Side-chain preferences at a helical site on a DsrE family protein

A histidine lies midway along one helix of the target, a DsrE family protein from the TACK group, with hydrophobic residues to one side and polar ones to the other. This helix and a neighbouring loop and helix form the site for a 92-residue minibinder. Every statement about binding here rests on computed structures, and neither structures nor outcomes have been measured.

Target sequence: MAKLLFVIMDDPNNLSESIRAAHALHYAVELKKEGHEVYVYFDGLGTKIPISESPYKGLRPAYERALKEEIILGACGYCASPPHLNIRDKLINSIKLIGDEEHHYAFIDLINGGFQIIIS

Starting binder sequence: SPDMIDKASDKFARLFGVNDEQRERARAFFQKQYEQAVAVGDEKSKKMVDAMGKMGEAGSDHEAWAALEEMVDNMTPEQQQEMMDFMNKLFD

A model of the two together, with the target as the first chain:
Amino acid sequence: MAKLLFVIMDDPNNLSESIRAAHALHYAVELKKEGHEVYVYFDGLGTKIPISESPYKGLRPAYERALKEEIILGACGYCASPPHLNIRDKLINSIKLIGDEEHHYAFIDLINGGFQIIIS
Amino acid sequence: SPDMIDKASDKFARLFGVNDEQRERARAFFQKQYEQAVAVGDEKSKKMVDAMGKMGEAGSDHEAWAALEEMVDNMTPEQQQEMMDFMNKLFD
């Protein structure tokens, strides 16, 4: 059994990046179903993926499958805050924001817990 | 070919979990993309059609995702926008 964190940084405003994000979410769901410990975290421009008015609705099926498997850890509170993306009020209600206006989440507790980090 | 478009559409439906109505709309979109690519006939258009065929013939979800990524990588920015618009309407 592996411990995996998928960090999805793909910009949902770009088609190629969105397809890559959907593919990464597909892998995360499949690995969870295979009995691995899996979490998904939206960071950088990927913080825009869980916006209620998503710029690319093609991610919706992959996002919903990941949500159903209860593997979505959250999204970056720092990236979502001013002066960065400033999208905190646009995110879906269920998403957890990790970190704050001043601080990125650094993954140290997951690294210490033996998680492998996969960045998309 | 009509067979290639049907197979690619079936793989699309599997990857995105769409119903029969959505699958048929995807078929129409892939048919249009195929016809436009054949009419243009340049190197990128040929690679895009080849990737569509690879998607239809994929033996696993991984192969189907990789083929879809290759197909998109061989679209122009205008074609990519058309696909984004199509996908947004499909899941609206």
């Amino acid at each position: 059994m592996a411990k995996l964190l998928f960090v999805i940084m793909d910009d949902p405003n770009n088609l190629s990046e969105s397809i890559r994000a959907a593919h990464a979410l597909h892998y995360a769901v499949e690995l969870k179903k295979e009995g691995h410990e899996v979490y998904v975290y939206f960071d950088g421009l990927g913080t825009k993926i869980p916006i209620s008015e998503s710029p690319y609705k093609g991610l919706r099926p992959a996002y919903e499958r990941a949500l159903k498997e209860e593997i979505i850890l959250g999204a970056c509170g720092y990236c979502a805050s001013p002066p960065h993306l400033n999208i905190r009020d646009k995110l879906i209600n269920s998403i957890k924001l990790i970190g704050d206006e001043e601080h990125h989440y650094a993954f140290i507790d997951l690294i210490n817990g033996g998680f492998q980090i996969i960045i998309s | 070919s009509p067979d290639m478009i049907d197979k690619a559409s079936d793989k699309f439906a599997r990857l995105f979990g769409v119903n029969d109505e959505q699958r048929e709309r995807a078929r129409a979109f892939f048919q249009k993309q195929y016809e436009q690519a054949v009419a243009v006939g340049d190197e990128k258009s040929k690679k895009m059609v080849d990737a569509m065929g690879k998607m239809g013939e994929a033996g696993s979800d991984h192969e189907a995702w990789a083929a879809l990524e290759e197909m998109v990588d061989n679209m122009t920015p205008e074609q990519q926008q058309e696909m984004m618009d199509f996908m947004n309407k499909l899941f609206d």

The histidine is the target's H23. From the binder's fourth helix, E69 hydrogen-bonds to it, while W65 lies against it and the target's I19, A22 and H26. Binder H62 bonds to target Y27, L68 rests on target I19, and V72 covers target L15 and S16. The binder's fifth helix and tail run from the target's L15 across the stretch from P55 to P61. Each trial makes one substitution in the template, meaning the best design so far, which is initially the starting binder.

In the first trial, the prediction for F91→Y falls far below the template. Binder F91, on the fifth helix, lies against the target's K57, G58 and P61, and its backbone hydrogen-bonds to R60. Tyrosine keeps the packing but loses that bond, while binder M84 and M87 lose contact with target N13 and G58, respectively. The added hydroxyl finds no partner on the target and may unsettle the helix's seating.

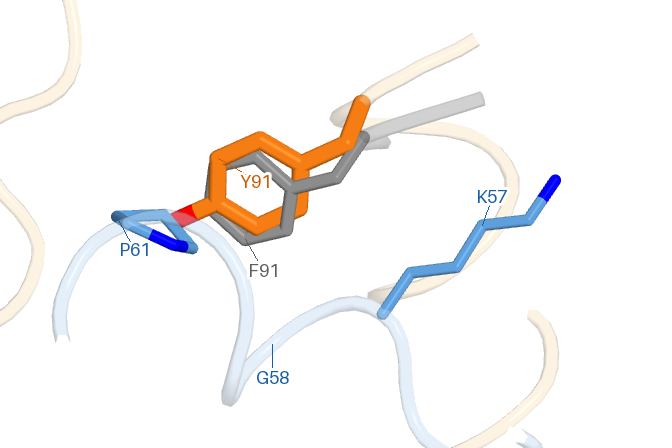
F91→Y beside target K57, G58 and P61, with the old side chain in gray, the new one in orange and target residues in blue. Throughout, dashed lines are the polar contacts of just the one model drawn; the text goes by what most predictions agree on, which may be fewer bonds.

With the template as reference, V72→N is predicted to be far worse. The valine, on the binder's fourth helix, covers the target's L15 and S16, whereas the asparagine variant cannot be placed reliably. A polar amide is probably a poor match for the leucine's nonpolar surface.

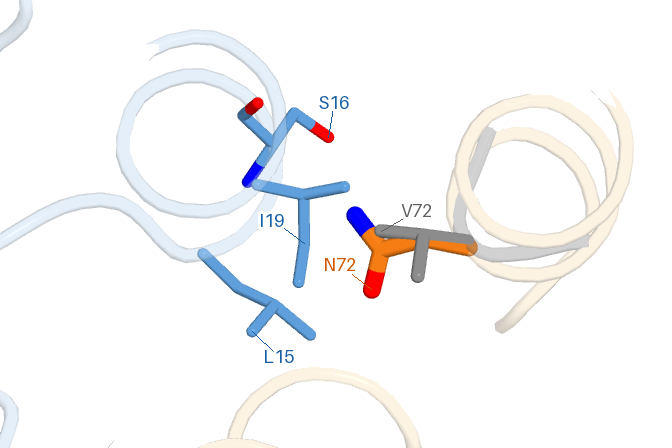
V72→N, laid onto the earlier design's pose, with target L15, S16 and I19.

F91→N is a probable impairment in the model, and a large one. The ring that lay over the target's K57, G58 and P61 is gone, and no dependable binding arrangement emerges. Glycine and proline offer a shallow surface that a broad ring can cover, presumably much better than a short amide can.

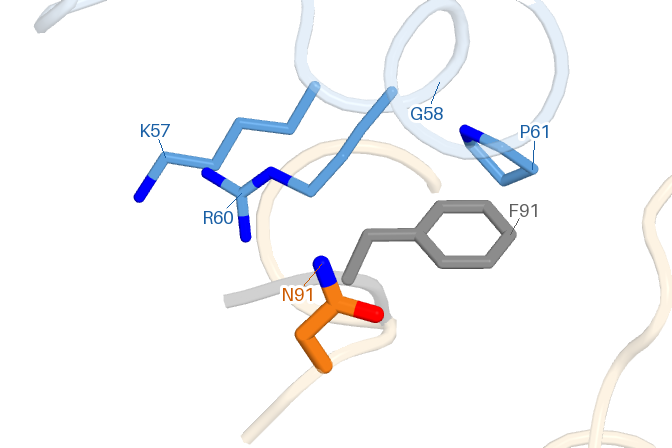
F91→N, superimposed on the earlier design's pose, with target K57, G58, R60 and P61.

Predicted affinity for W65→E is severely compromised. The binder's tryptophan spans the target's I19, A22, H23 and H26, and with glutamate the position of the binder becomes uncertain. The likely cost is twofold: a large packing surface disappears, and a charge arrives beside nonpolar side chains.

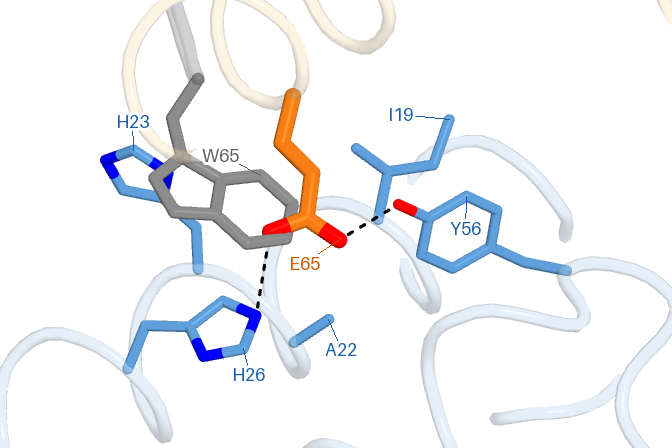
W65→E with target I19, A22, H23, H26 and Y56.

F16→M yields a much looser binder in the prediction. Binder F16, on the first helix, only grazes the target's I19, G58 and P61, yet the methionine variant has no well-defined placement. Such light contacts do not explain the loss, and the ring may instead support the binder's own fold.

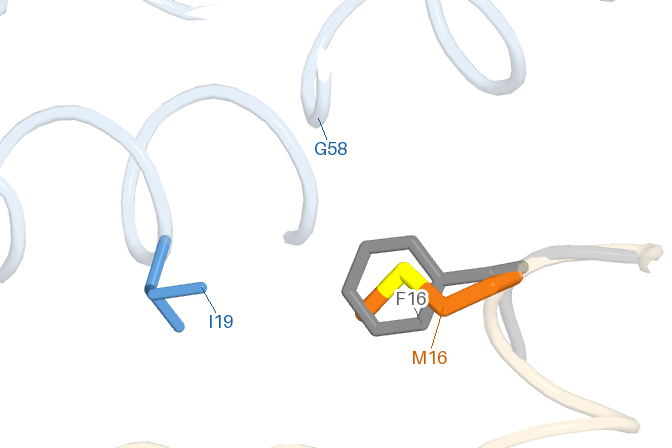
F16→M, laid onto the earlier design's pose, with target I19 and G58.

The calculation places H62→T below the template. On the binder's fourth helix, the histidine's hydrogen bond to target Y27 gives way to simple packing, and binder M87 loses touch with target G58. Threonine is polar, but its hydroxyl may sit too near the backbone to reach a partner.

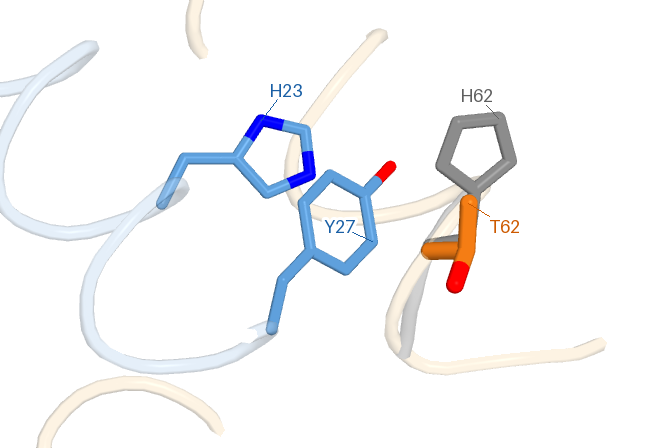
H62→T with target H23 and Y27.

Compared with the template, G17→E is predicted to be better. The glycine, in a binder loop, has no lasting contact with the target, but glutamate lies along the target's R65 and forms a salt bridge with it. Binder F16 also settles onto target G58 and binder E69 onto target I19, although binder M84 and M87 give up their contacts with N13 and G58. The new charge pair is the likeliest source of the gain, and E17 is carried forward in the template.

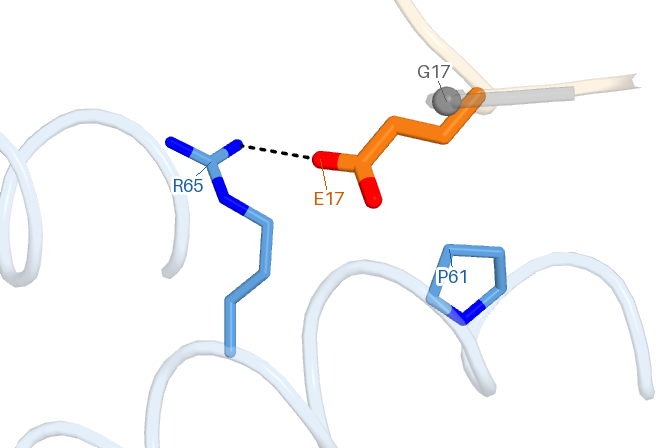
G17→E with target P61 and R65.

Tried again with E17 present, F91→Y is a probable impairment according to the model. As before, the ring stays on the target's K57, G58 and P61 while the backbone bond to R60 disappears. This time binder F16 loses its contact with target G58. The hydroxyl thus appears unwelcome in both backgrounds.

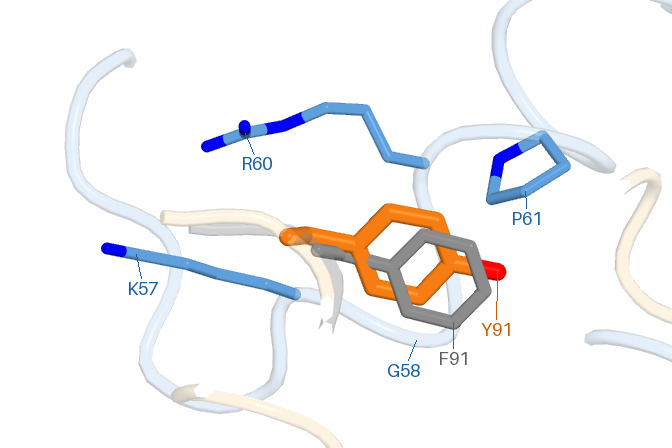
F91→Y with target K57, G58, R60 and P61.

For M83→I, the expected affinity is badly compromised. The methionine reaches from the binder's fifth helix to the target's L15, while the isoleucine variant gives no trustworthy model of the complex. Both residues are hydrophobic, so shape probably matters: isoleucine is shorter and branches next to the backbone, where a helix has little room.

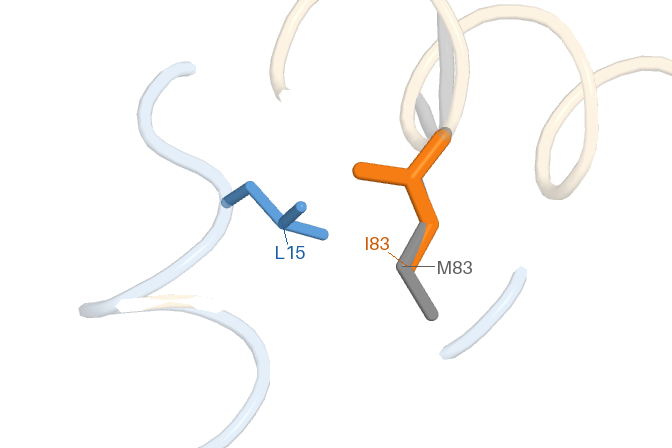
M83→I, superimposed on the earlier design's pose, with target L15.

Applied to this template, H62→V is predicted to yield a far weaker binder. The histidine now packs against the target's Y27, but with valine the binder's placement is unresolved. Valine shares threonine's short, branched shape and has no polar group, which plausibly leaves it ill suited to the target's nearby H23, H26 and E30.

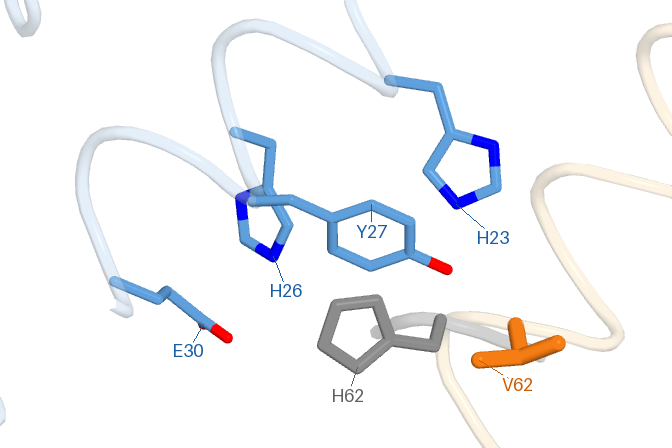
H62→V with target H23, H26, Y27 and E30.

Modelling puts F16→P far below the template. The binder's phenylalanine now rests on the target's G58, and the proline variant cannot be positioned with any assurance. Proline removes the ring and lacks the backbone hydrogen that a helix uses for bonding, so it may also distort the first helix.

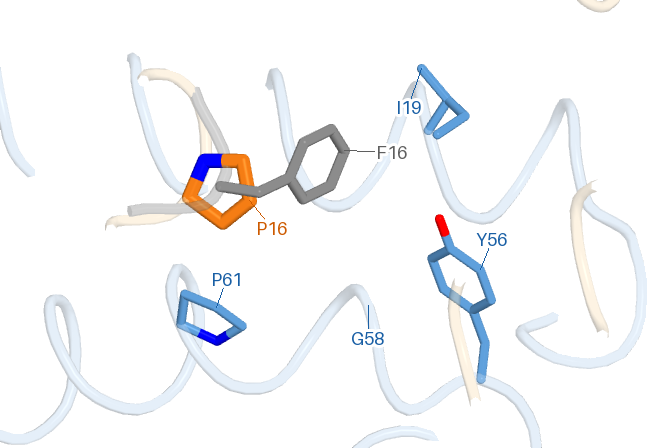
F16→P, laid onto the earlier design's pose, with target I19, Y56, G58 and P61.

Against the same reference, F16→Q is computed to be far worse. Packing on the target's G58 dwindles to a faint touch on G58 and P61. Since methionine, proline and glutamine all fare badly, the aromatic ring itself seems to matter, perhaps as much within the binder as at the interface.

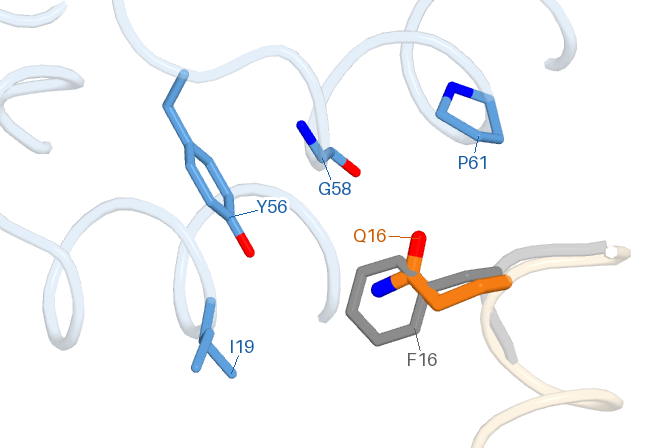
F16→Q with target I19, Y56, G58 and P61.

The model marks E69→V as a probable and severe impairment. The binder's glutamate lies against the target's I19 and R20 and hydrogen-bonds to H23. Valine retains only the I19 contact, and binder H62 also comes away from target Y27. A short hydrocarbon side chain can neither bond to the histidine nor complement the arginine's charge, which likely accounts for the drop.

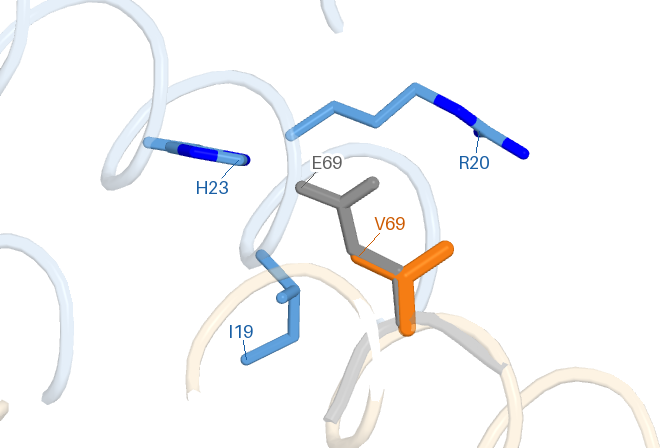
E69→V with target I19, R20 and H23.

Predicted affinity for M87→Q is improved. The methionine, on the binder's fifth helix, packs against the target's Y56, and glutamine preserves this contact while adding a hydrogen bond to the same residue. The two side chains have similar reach, so the amide seems to gain a polar partner at little cost in fit. Q87 joins E17 in the template.

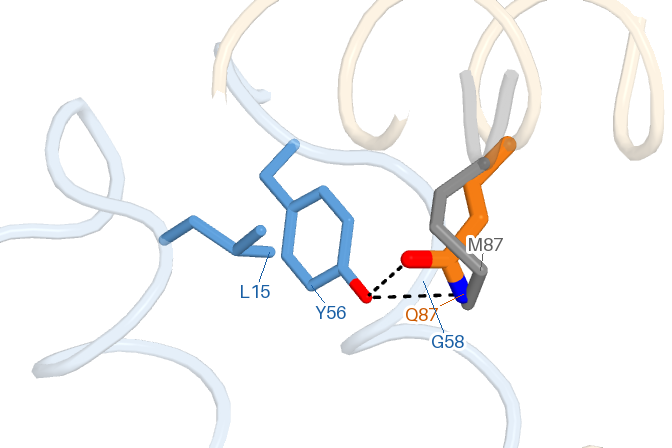
M87→Q with target L15, Y56 and G58.

F91→W yields a binder predicted to be roughly equivalent to the template. Phenylalanine at this stage lies on the target's K57 and G58, as does tryptophan, and binder H62 picks up a contact with target H26. The site apparently accepts a larger ring, so bulk alone is unlikely to explain the results with tyrosine. The template retains F91.

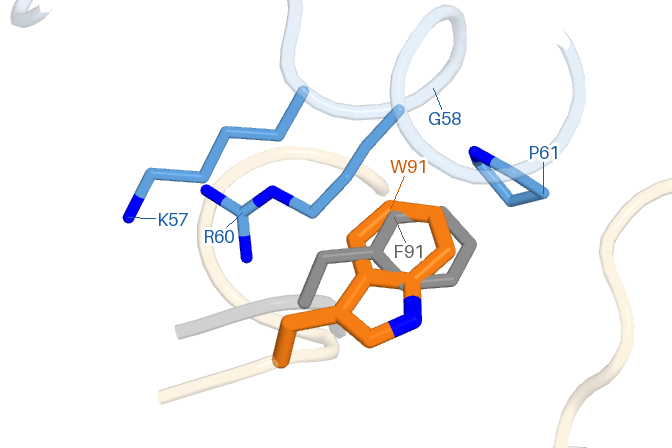
F91→W with target K57, G58, R60 and P61.

The prediction places E69→L far below the template. Leucine packs on the target's S16, I19 and R20, but forfeits the glutamate's packing and hydrogen bond with H23. Binder D73 also loses a salt bridge to target R20, and binder H62 trades a hydrogen bond to target E30 for one to Y27. Valine and leucine both give up the H23 bond, suggesting that nonpolar contact cannot replace it.

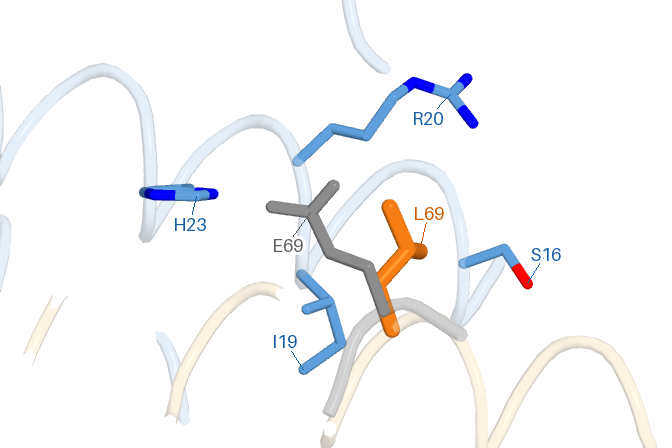
E69→L with target S16, I19, R20 and H23.

Relative to the template, H62→E is expected to be worse. The binder's histidine here hydrogen-bonds to the target's H23 and E30 and packs on Y27 and E30. Glutamate keeps the Y27 contact and bonds to target H26, but loses both original bonds. Repulsion from the like-charged E30 is a plausible cause.

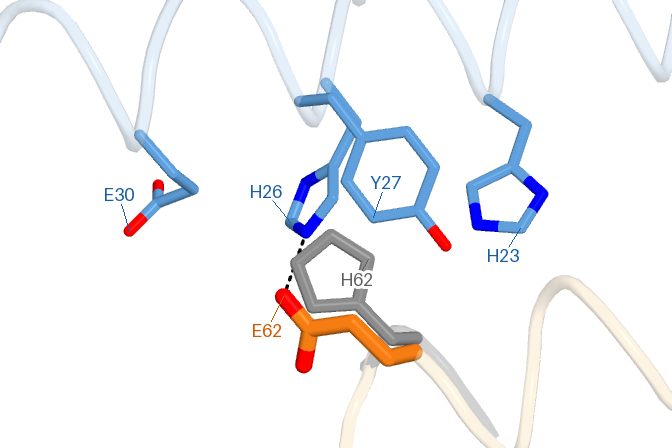
H62→E with target H23, H26, Y27 and E30.

D92→L registers as a probable impairment in the calculation. The aspartate at the binder's C-terminus forms a salt bridge with the target's K57, which leucine merely brushes. Even at the end of the chain, the charge pair appears to contribute.

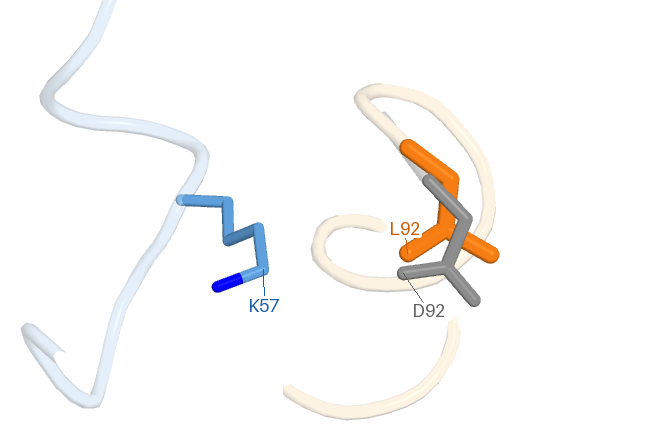
D92→L with target K57.

For H62→N, predicted affinity is essentially unaltered. Asparagine reproduces the histidine's hydrogen bonds to the target's H23 and E30 and still packs on Y27, though no longer on E30. Its neutral amide can both donate and accept hydrogen bonds, which suggests that this position depends more on well-placed polar atoms than on a ring. H62 stays in the template.

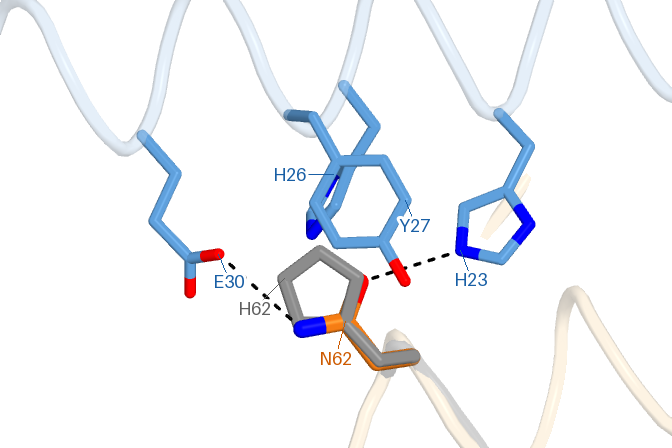
H62→N with target H23, H26, Y27 and E30.

The best design overall carries G17→E and M87→Q. It is predicted to bind far better than the starting binder, and its interface is modelled with confidence.

Final binder sequence: SPDMIDKASDKFARLFEVNDEQRERARAFFQKQYEQAVAVGDEKSKKMVDAMGKMGEAGSDHEAWAALEEMVDNMTPEQQQEMMDFQNKLFD

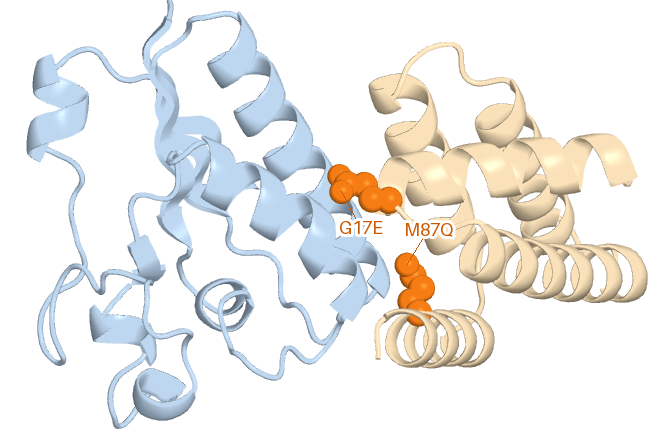
The whole final complex, with the target in pale blue, the binder in pale orange and the side chains that differ from the start as orange spheres.

For this target, the predictions favor a hydrophobic core surrounded by matched polar contacts. In the core, they favor the binder's W65 over the target's I19, A22, H23 and H26, with the small nonpolar V72 and the long, unbranched M83 against target L15. Binder position 91 suits phenylalanine or tryptophan over target K57 and G58, and position 16 suits phenylalanine despite its modest contact. Binder L68, Q80, M84 and N88 also meet the target, but their preferences remain untested.

Around the core, the predictions favor glutamate at binder position 69 to bond with target H23, histidine or asparagine at 62 to bridge target H23 and E30, and glutamine at 87 to bond with target Y56. Acidic residues at binder positions 17 and 92 pair with the target's R65 and K57. The changes to avoid, on this computed evidence, are small polar or charged replacements in the core, tyrosine at 91, isoleucine at 83, loss of the ring at 16, short branched or acidic residues at 62, and hydrocarbon side chains in place of the acids at 69 and 92.